Substitutions in a nanobody against a gammaproteobacterial virion protein

The target was a virion protein from Gammaproteobacteria, possibly a single domain of it. Its binding site combined helices with neighbouring loops.

Target sequence: MTLNSSQPRGLRNNNPGNLRGSDAFKWQGEMGRDNKDFVVFDTPENGLRALARILQTYRNRYGLNTIEGVLSRYAPPSENNTESYIKHAVRAMGLSRHTPLTGQDYPRLMAVIVAHENGQQPFSLAQLTEGYKRGFV

Starting nanobody sequence: QVQLVETGGGLVQAGGSLRLSCATSGFISRPSMSGWYRQAPGKERELVASIFKSGSALYADSVKGRFTISRDNAKNTISLEMNSLKPDDTAVYYCNIPYHPFSLDDNWGQGTQVTVSS

Backbone model:
């Protein structure tokens, strides 16, 4: 399917989490960065994997395993939109912001992040779950 | 560019108390969260406590009821009040503030040593 410029940037870049690059490493499938310094992935599967890898790192390295904890770190620190992000996830997932996330919650949290970052969420649960499995190894 | 300076560590007997402080220098936007971590020799760095913009906090199970994280917005500092210290609390303590949103990049200070003798 021919990609068109009317898609949100994250979806055009195969980077549904709107991840930024790192000087310390390259993501699997990272082809480069766009003119706003967002990563461009070769496939949406690698973009979803990278999003899941961020969440795994938050849980394992930073001890952040709740909606509030994950989204407080994920959101830009200079933006005053963290609370709306958290409220979006609480409504969409039916969980308290303080509830420890389980393995089956992570594909749903990824869906919320994709929806929040892009204004739409075009991935099936199967695609999100595969990204979760590949990122949480 | 952003520097984190941890202070307040030291040697203390079991049952004692310490108060750690973290100050930032350089440019940093208003963080949505901050945290204290610790690393004992031969172990991975682990979360001790996080504080969020909402004022709520998250604590590791091993420190609940003994440690309190707080933020002083006027001084732009983050503190960790540590009571009823145990030898198992011996570690280098680090503060952390997210440096690169949407990435795995991070910024750590030098840390402050806490040593709890029996």
């Amino acid at each position: 399917m021919t990609l068109n410029s009317s898609q949100p940037r994250g979806l055009r870049n195969n980077n549904p989490g709107n991840l930024r690059g790192s000087d310390a490493f390259k993501w699997q499938g990272e082809m480069g960065r766009d003119n706003k310094d967002f990563v461009v992935f070769d496939t949406p599967e690698n973009g979803l994997r990278a999003l899941a890898r961020i969440l795994q790192t938050y849980r394992n390295r930073y001890g952040l395993n709740t909606i509030e904890g994950v989204l407080s770190r994920y959101a830009p620190p200079s933006e005053n939109n963290t609370e709306s992000y958290i409220k979006h996830a609480v409504r969409a997932m039916g969980l308290s912001r303080h509830t420890p996330l389980t393995g089956q919650d992570y594909p749903r949290l990824m869906a919320v992040i994709v929806a929040h970052e892009n204004g739409q969420q075009p991935f099936s649960l199967a695609q999100l779950t595969e990204g979760y499995k590949r990122g949480f190894v | 560019q952003v520097q984190l300076v941890e202070t307040g560590g030291g040697l203390v007997q079991a049952g004692g108390s310490l108060r750690l402080s973290c100050a930032t220098s350089g440019f940093i936007s208003r963080p949505s969260m901050s945290g204290w971590y610790r690393q004992a020799p031969g172990k991975e760095r682990e979360l001790v406590a996080s504080i969020f913009k909402s004022g709520s906090a998250l604590y590791a199970d091993s420190v609940k009821g003994r440690f309190t994280i707080s933020r002083d917005n006027a001084k732009n500092t983050i503190s960790l009040e540590m009571n009823s210290l145990k030898p198992d609390d011996t570690a280098v303590y680090y503060c952390n503030i997210p440096y690169h949103p949407f990435s795995l990049d991070d910024n750590w200070g030098q840390g402050t040593q806490v040593t709890v003798s029996s």

Numbering runs sequentially along each chain, not by an antibody scheme. Initially, the binder's CDR1 and CDR2 lay against target L64, E68, G69, S72 and R73, while its framework met target Y62 and G63. CDR3 reached from target R73 to a hydrophobic patch around W27. All structures, and all judgements of stronger, weaker or unchanged binding, were computed rather than measured. Each step altered the current lead, the best binder so far.

1. P101->E replaced a CDR3 proline resting on target P76 and P77. After this substitution, the binder was predicted to bind more loosely, and the starting design stayed. Glutamate kept those contacts and formed a salt bridge with target R20, but binder N96 lost its hydrogen bond to target R73. That loss may have outweighed the new charge pair.

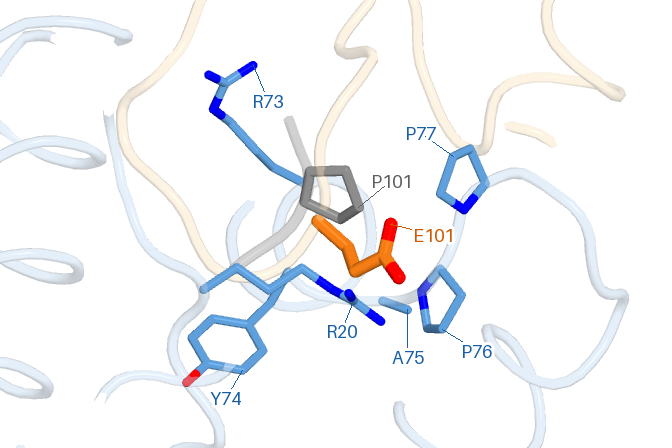
P101->E near target R20, P76 and P77, with the old side chain gray, the new one orange and target residues blue. These views use one predicted model apiece and draw its polar contacts as dashes; the text follows the consensus of the predictions, so the two can differ.

2. H100->R + P101->G changed a CDR3 histidine with no steady contact and the same proline. Predicted affinity improved, and this became the current lead. R100 formed a salt bridge with target D37 and a hydrogen bond to G21's backbone, despite lying against the like-charged R20. G101 only grazed the target, while binder F102 and S103 gained backbone hydrogen bonds to target Y74 and Y58. Glycine's flexibility may have let the loop settle, though this step could not separate the substitutions.

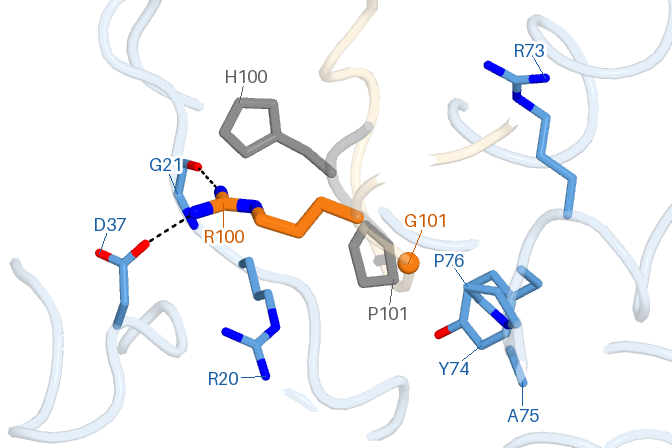
H100->R + P101->G near target R20, G21, D37 and P76.

3. P98->Y + R100->Q altered a CDR3 proline lying against target R73 and the arginine paired with target D37. The binder bearing both was predicted to underperform the current lead by far and was dropped. No reliable binding geometry emerged, leaving no contacts to explain why.

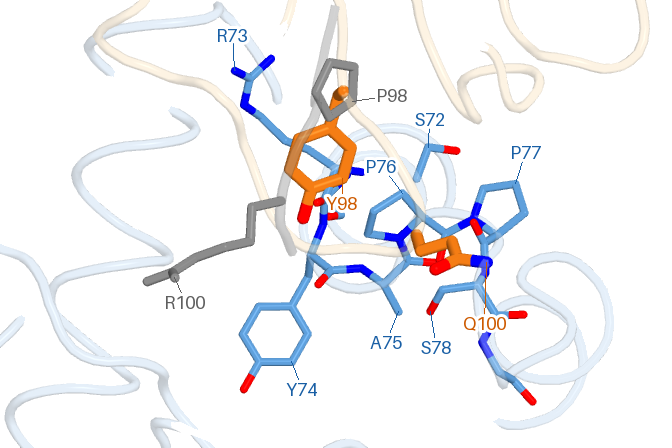
P98->Y + R100->Q overlaid on the earlier design's pose, near target R73, P76 and E79.

4. R30->L + F52->H changed a CDR1 arginine with no persistent contact and a CDR2 phenylalanine covering target E68, G69 and S72. The mutant was expected to bind much less avidly than the current lead and was set aside. Its placement was uncertain, and neither substitution could be blamed individually.

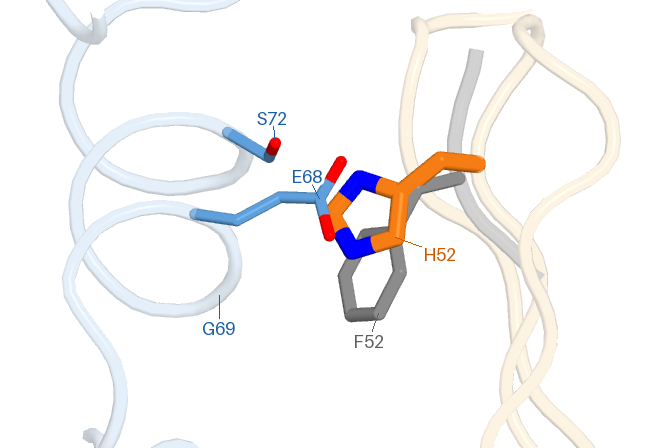
F52->H overlaid on the earlier design's pose, near target E68, G69 and S72.

5. F52->V changed only that phenylalanine on target E68, G69 and S72. Relative to the current lead, it was predicted to bind far worse, so F52 stayed. No dependable complex was obtained. Glycine leaves a helix surface exposed, and a broad ring probably covered target G69 in a way that short, branched valine could not.

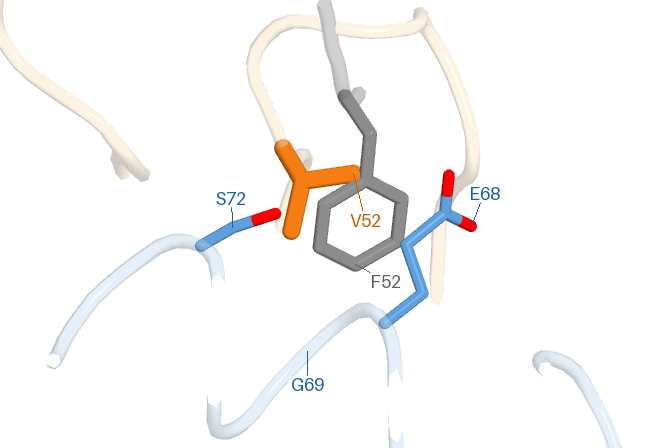
F52->V beside target E68, G69 and S72.

6. P98->G removed the proline ring lying against target R73. Placed in the current lead, it shifted predicted binding very unfavorably, so P98 remained. The binder again lacked a convincing position on the target. Proline restricts the backbone, and may have held CDR3 in shape besides providing contact.

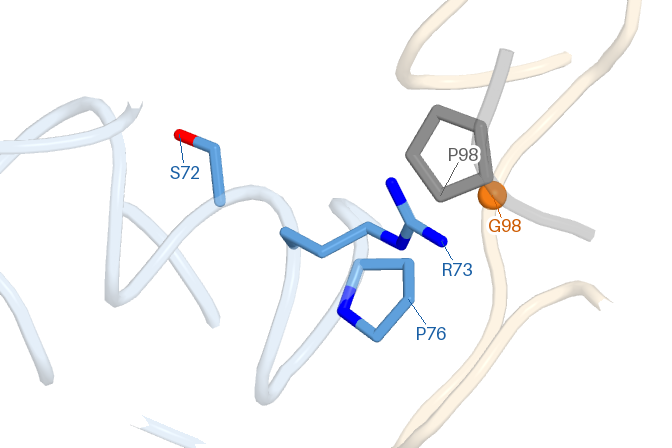
P98->G beside target S72, R73 and P76.

7. F102->R replaced a CDR3 ring that touched target N18, Y74, A75 and E117, with backbone hydrogen bonds to R20 and Y74. Afterward, the binder was predicted to bind tighter and became the current lead. Arginine kept the backbone bonds and most of the packing, adding salt bridges to target E79 and E117 and a hydrogen bond to N80. Its long chain and positive tip probably suited this acidic pocket better than an uncharged ring.

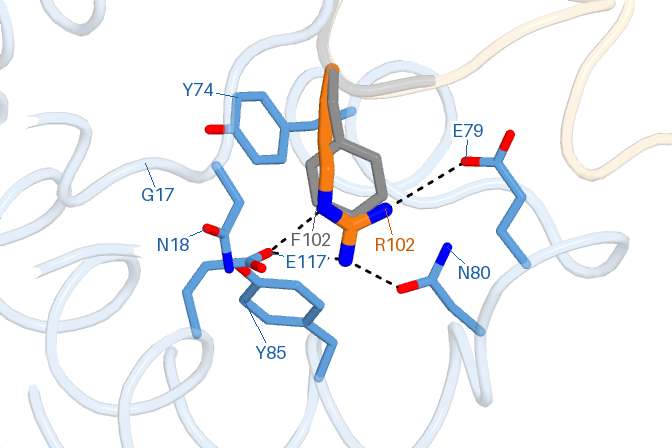
F102->R among target N18, Y74, E79, N80 and E117.

8. S32->T + S56->I changed a CDR1 serine hydrogen-bonded to target S72's backbone and a CDR2 serine hydrogen-bonded to target E68. Predicted affinity declined sharply, and the current lead stood. T32 still touched target S72 and P77 but lacked the hydrogen bond, while I56, having no hydroxyl, merely brushed E68 and H98. Binder N96 also lost its bond to target R73. These polar losses plausibly contributed, in unknown proportions.

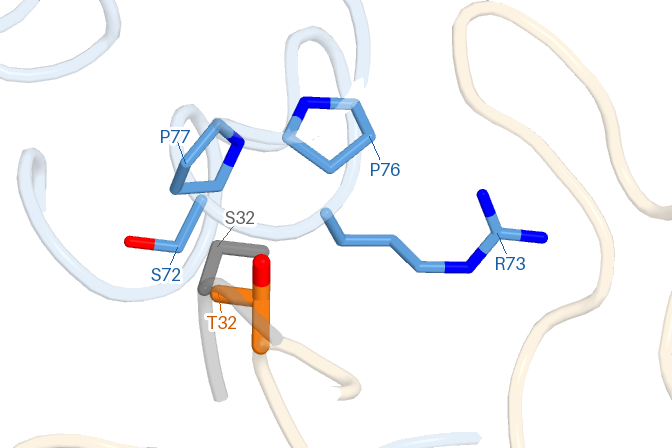
S32->T beside target S72, R73, P76 and P77.

9. G101->R + D105->F replaced, in CDR3, the lightly touching glycine and an aspartate hydrogen-bonded to target S22. The binder bearing them was predicted to underperform the current lead greatly and was discarded. R101 hydrogen-bonded to the backbones of target S72 and A75, but F105 scarcely reached R73 and made no bond to S22. Binder R102 lost its backbone bond to target Y74, suggesting that the added bulk displaced the loop.

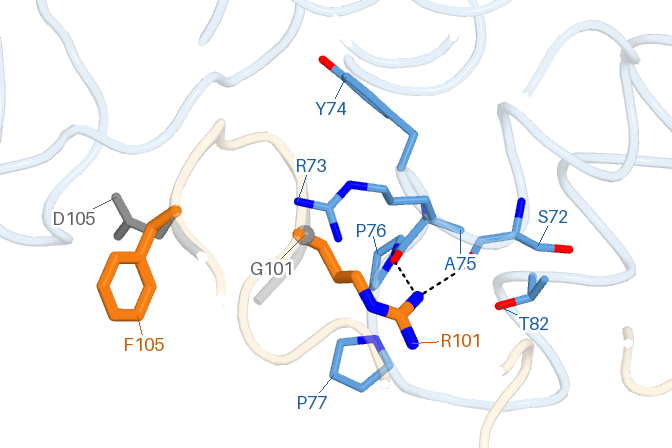
G101->R + D105->F near target S72, R73, Y74 and A75.

10. N96->S shortened the CDR3 residue hydrogen-bonded to target R73. The mutant was expected to bind less avidly than the current lead, so N96 was retained. Serine made no lasting contact, probably because it could not reach. Backbone groups of binder R100, S103 and D105 bonded to target R73 instead, but apparently did not compensate, and bonds to target R61 and S22 disappeared.

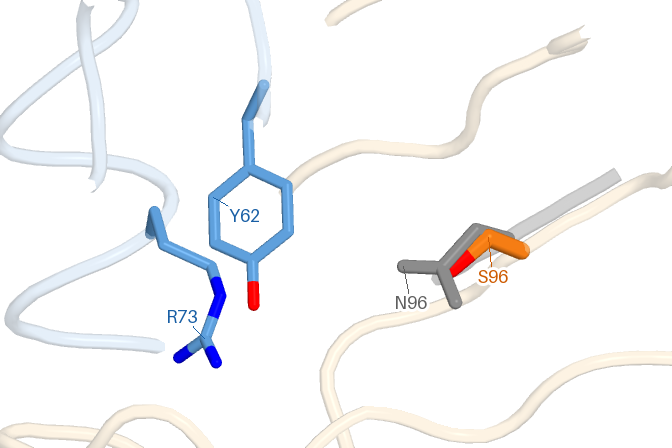
N96->S near target Y62 and R73.

11. F52->M + R102->G replaced the ring then covering target L64, E68, G69 and S72, and the arginine paired with target E79 and E117. Relative to the current lead, the variant was predicted to bind far worse and was dropped. M52 touched only target E68 and G69, and binder S56 lost its bond to E68. G102 retained just the backbone bonds. Losses at either position could have driven the decline.

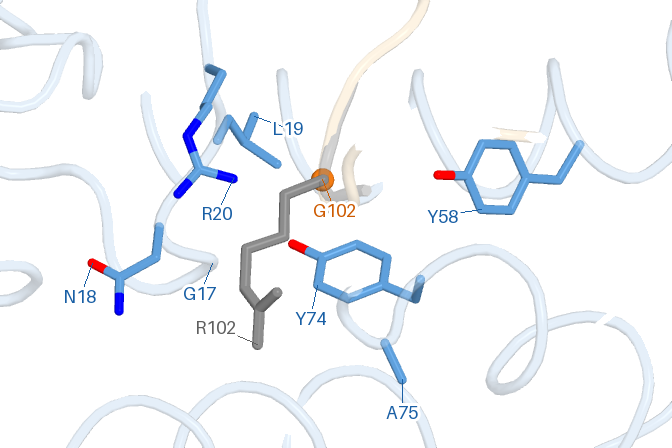
R102->G near target N18, R20 and Y74.

12. S103->M + D105->Q changed a CDR3 serine whose backbone bonded to target Y58, and the aspartate bonded to target S22. Placed in the current lead, the pair shifted predicted binding unfavorably and was not kept. Both bonds survived, and Q105 added a backbone bond to target R73. However, binder N96, R100 and L104 lost contacts with target R73, G21 and Y58, respectively, so the cost may have been indirect.

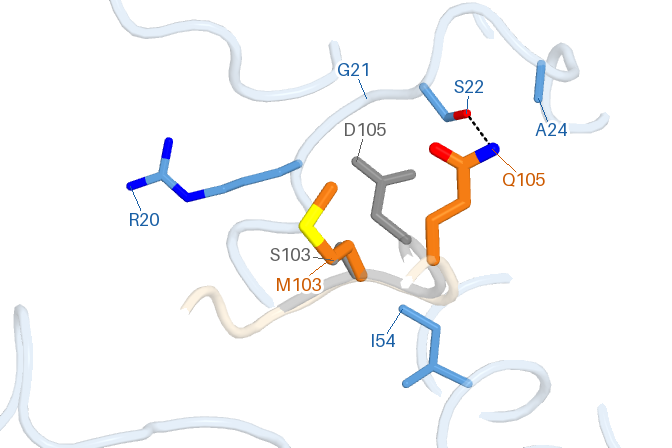
S103->M + D105->Q near target R20, G21, S22 and I54.

13. F52->K + R102->H again changed the ring over target G69 and the arginine between target E79 and E117. After these substitutions, the binder was predicted to bind far more loosely, and the current lead stayed. No trustworthy arrangement emerged. Lysine lacks a flat ring and histidine is shorter than arginine and mostly neutral, so either could have mattered.

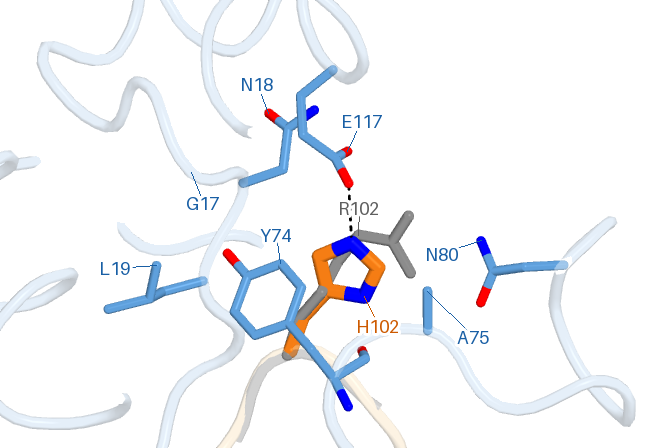
R102->H near target N18, Y74, N80 and E117.

14. K53->R exchanged a CDR2 lysine that only skimmed target P77. Predicted affinity showed no real departure from the current lead, and K53 stayed. Arginine lay more fully against P77, but this contact apparently added little.

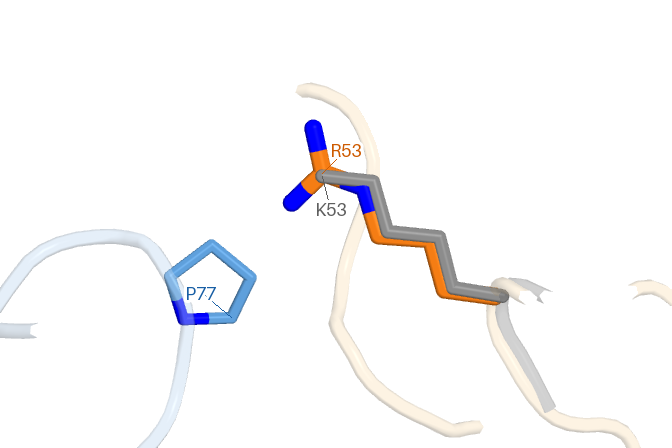
K53->R beside target P77.

15. K53->R + R100->G combined that exchange near target P77 with removal of the arginine touching target R20, G21 and D37. The binder bearing both was predicted to perform like the current lead and did not replace it. R53 again rested on P77, while G100 only grazed target R73 and P76. Since K53->R alone was neutral, R100's side chain seemed dispensable. Repulsion from target R20 may have offset its salt bridge.

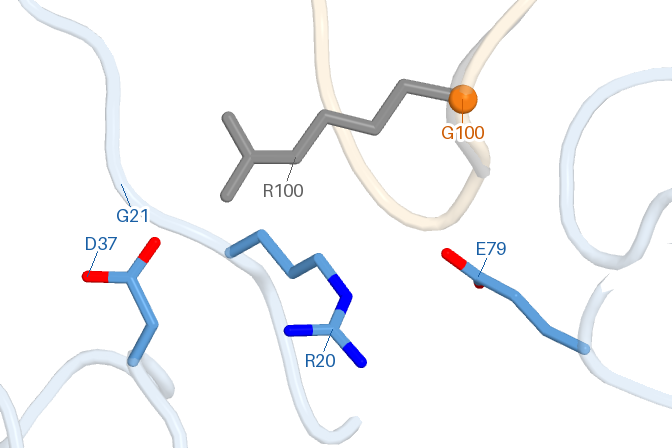
R100->G near target R20, G21, D37 and E79.

The best design came from step 7 and carried H100->R + P101->G + F102->R. It had a confidently modelled interface and was predicted to bind far better than the start.

Final nanobody sequence: QVQLVETGGGLVQAGGSLRLSCATSGFISRPSMSGWYRQAPGKERELVASIFKSGSALYADSVKGRFTISRDNAKNTISLEMNSLKPDDTAVYYCNIPYRGRSLDDNWGQGTQVTVSS

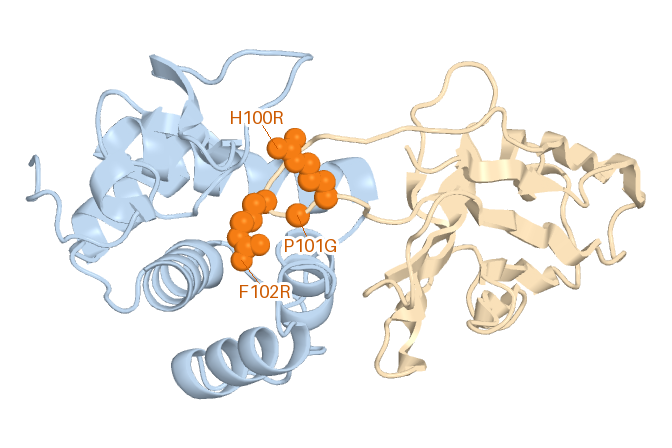
The final complex, with the target pale blue, the binder pale orange and side chains differing from the start as orange spheres.

For this target, the predictions favored arginine at binder position 102, facing target E79 and E117. They also favored phenylalanine at 52 over target G69, and proline at 98 and asparagine at 96 against target R73. Glycine at 101, serines at 32, 56 and 103, and aspartate at 105 were supported less firmly, through combined substitutions. Binder L104 in the hydrophobic patch and D106 against target Y62 and R73 contributed contacts but were never varied. Positions 53 and 100 tolerated the changes in steps 14 and 15. The predictions argued against shrinking binder residues 52, 96 or 98, placing long charged side chains at 101, or gaining a contact at the expense of the existing hydrogen bonds.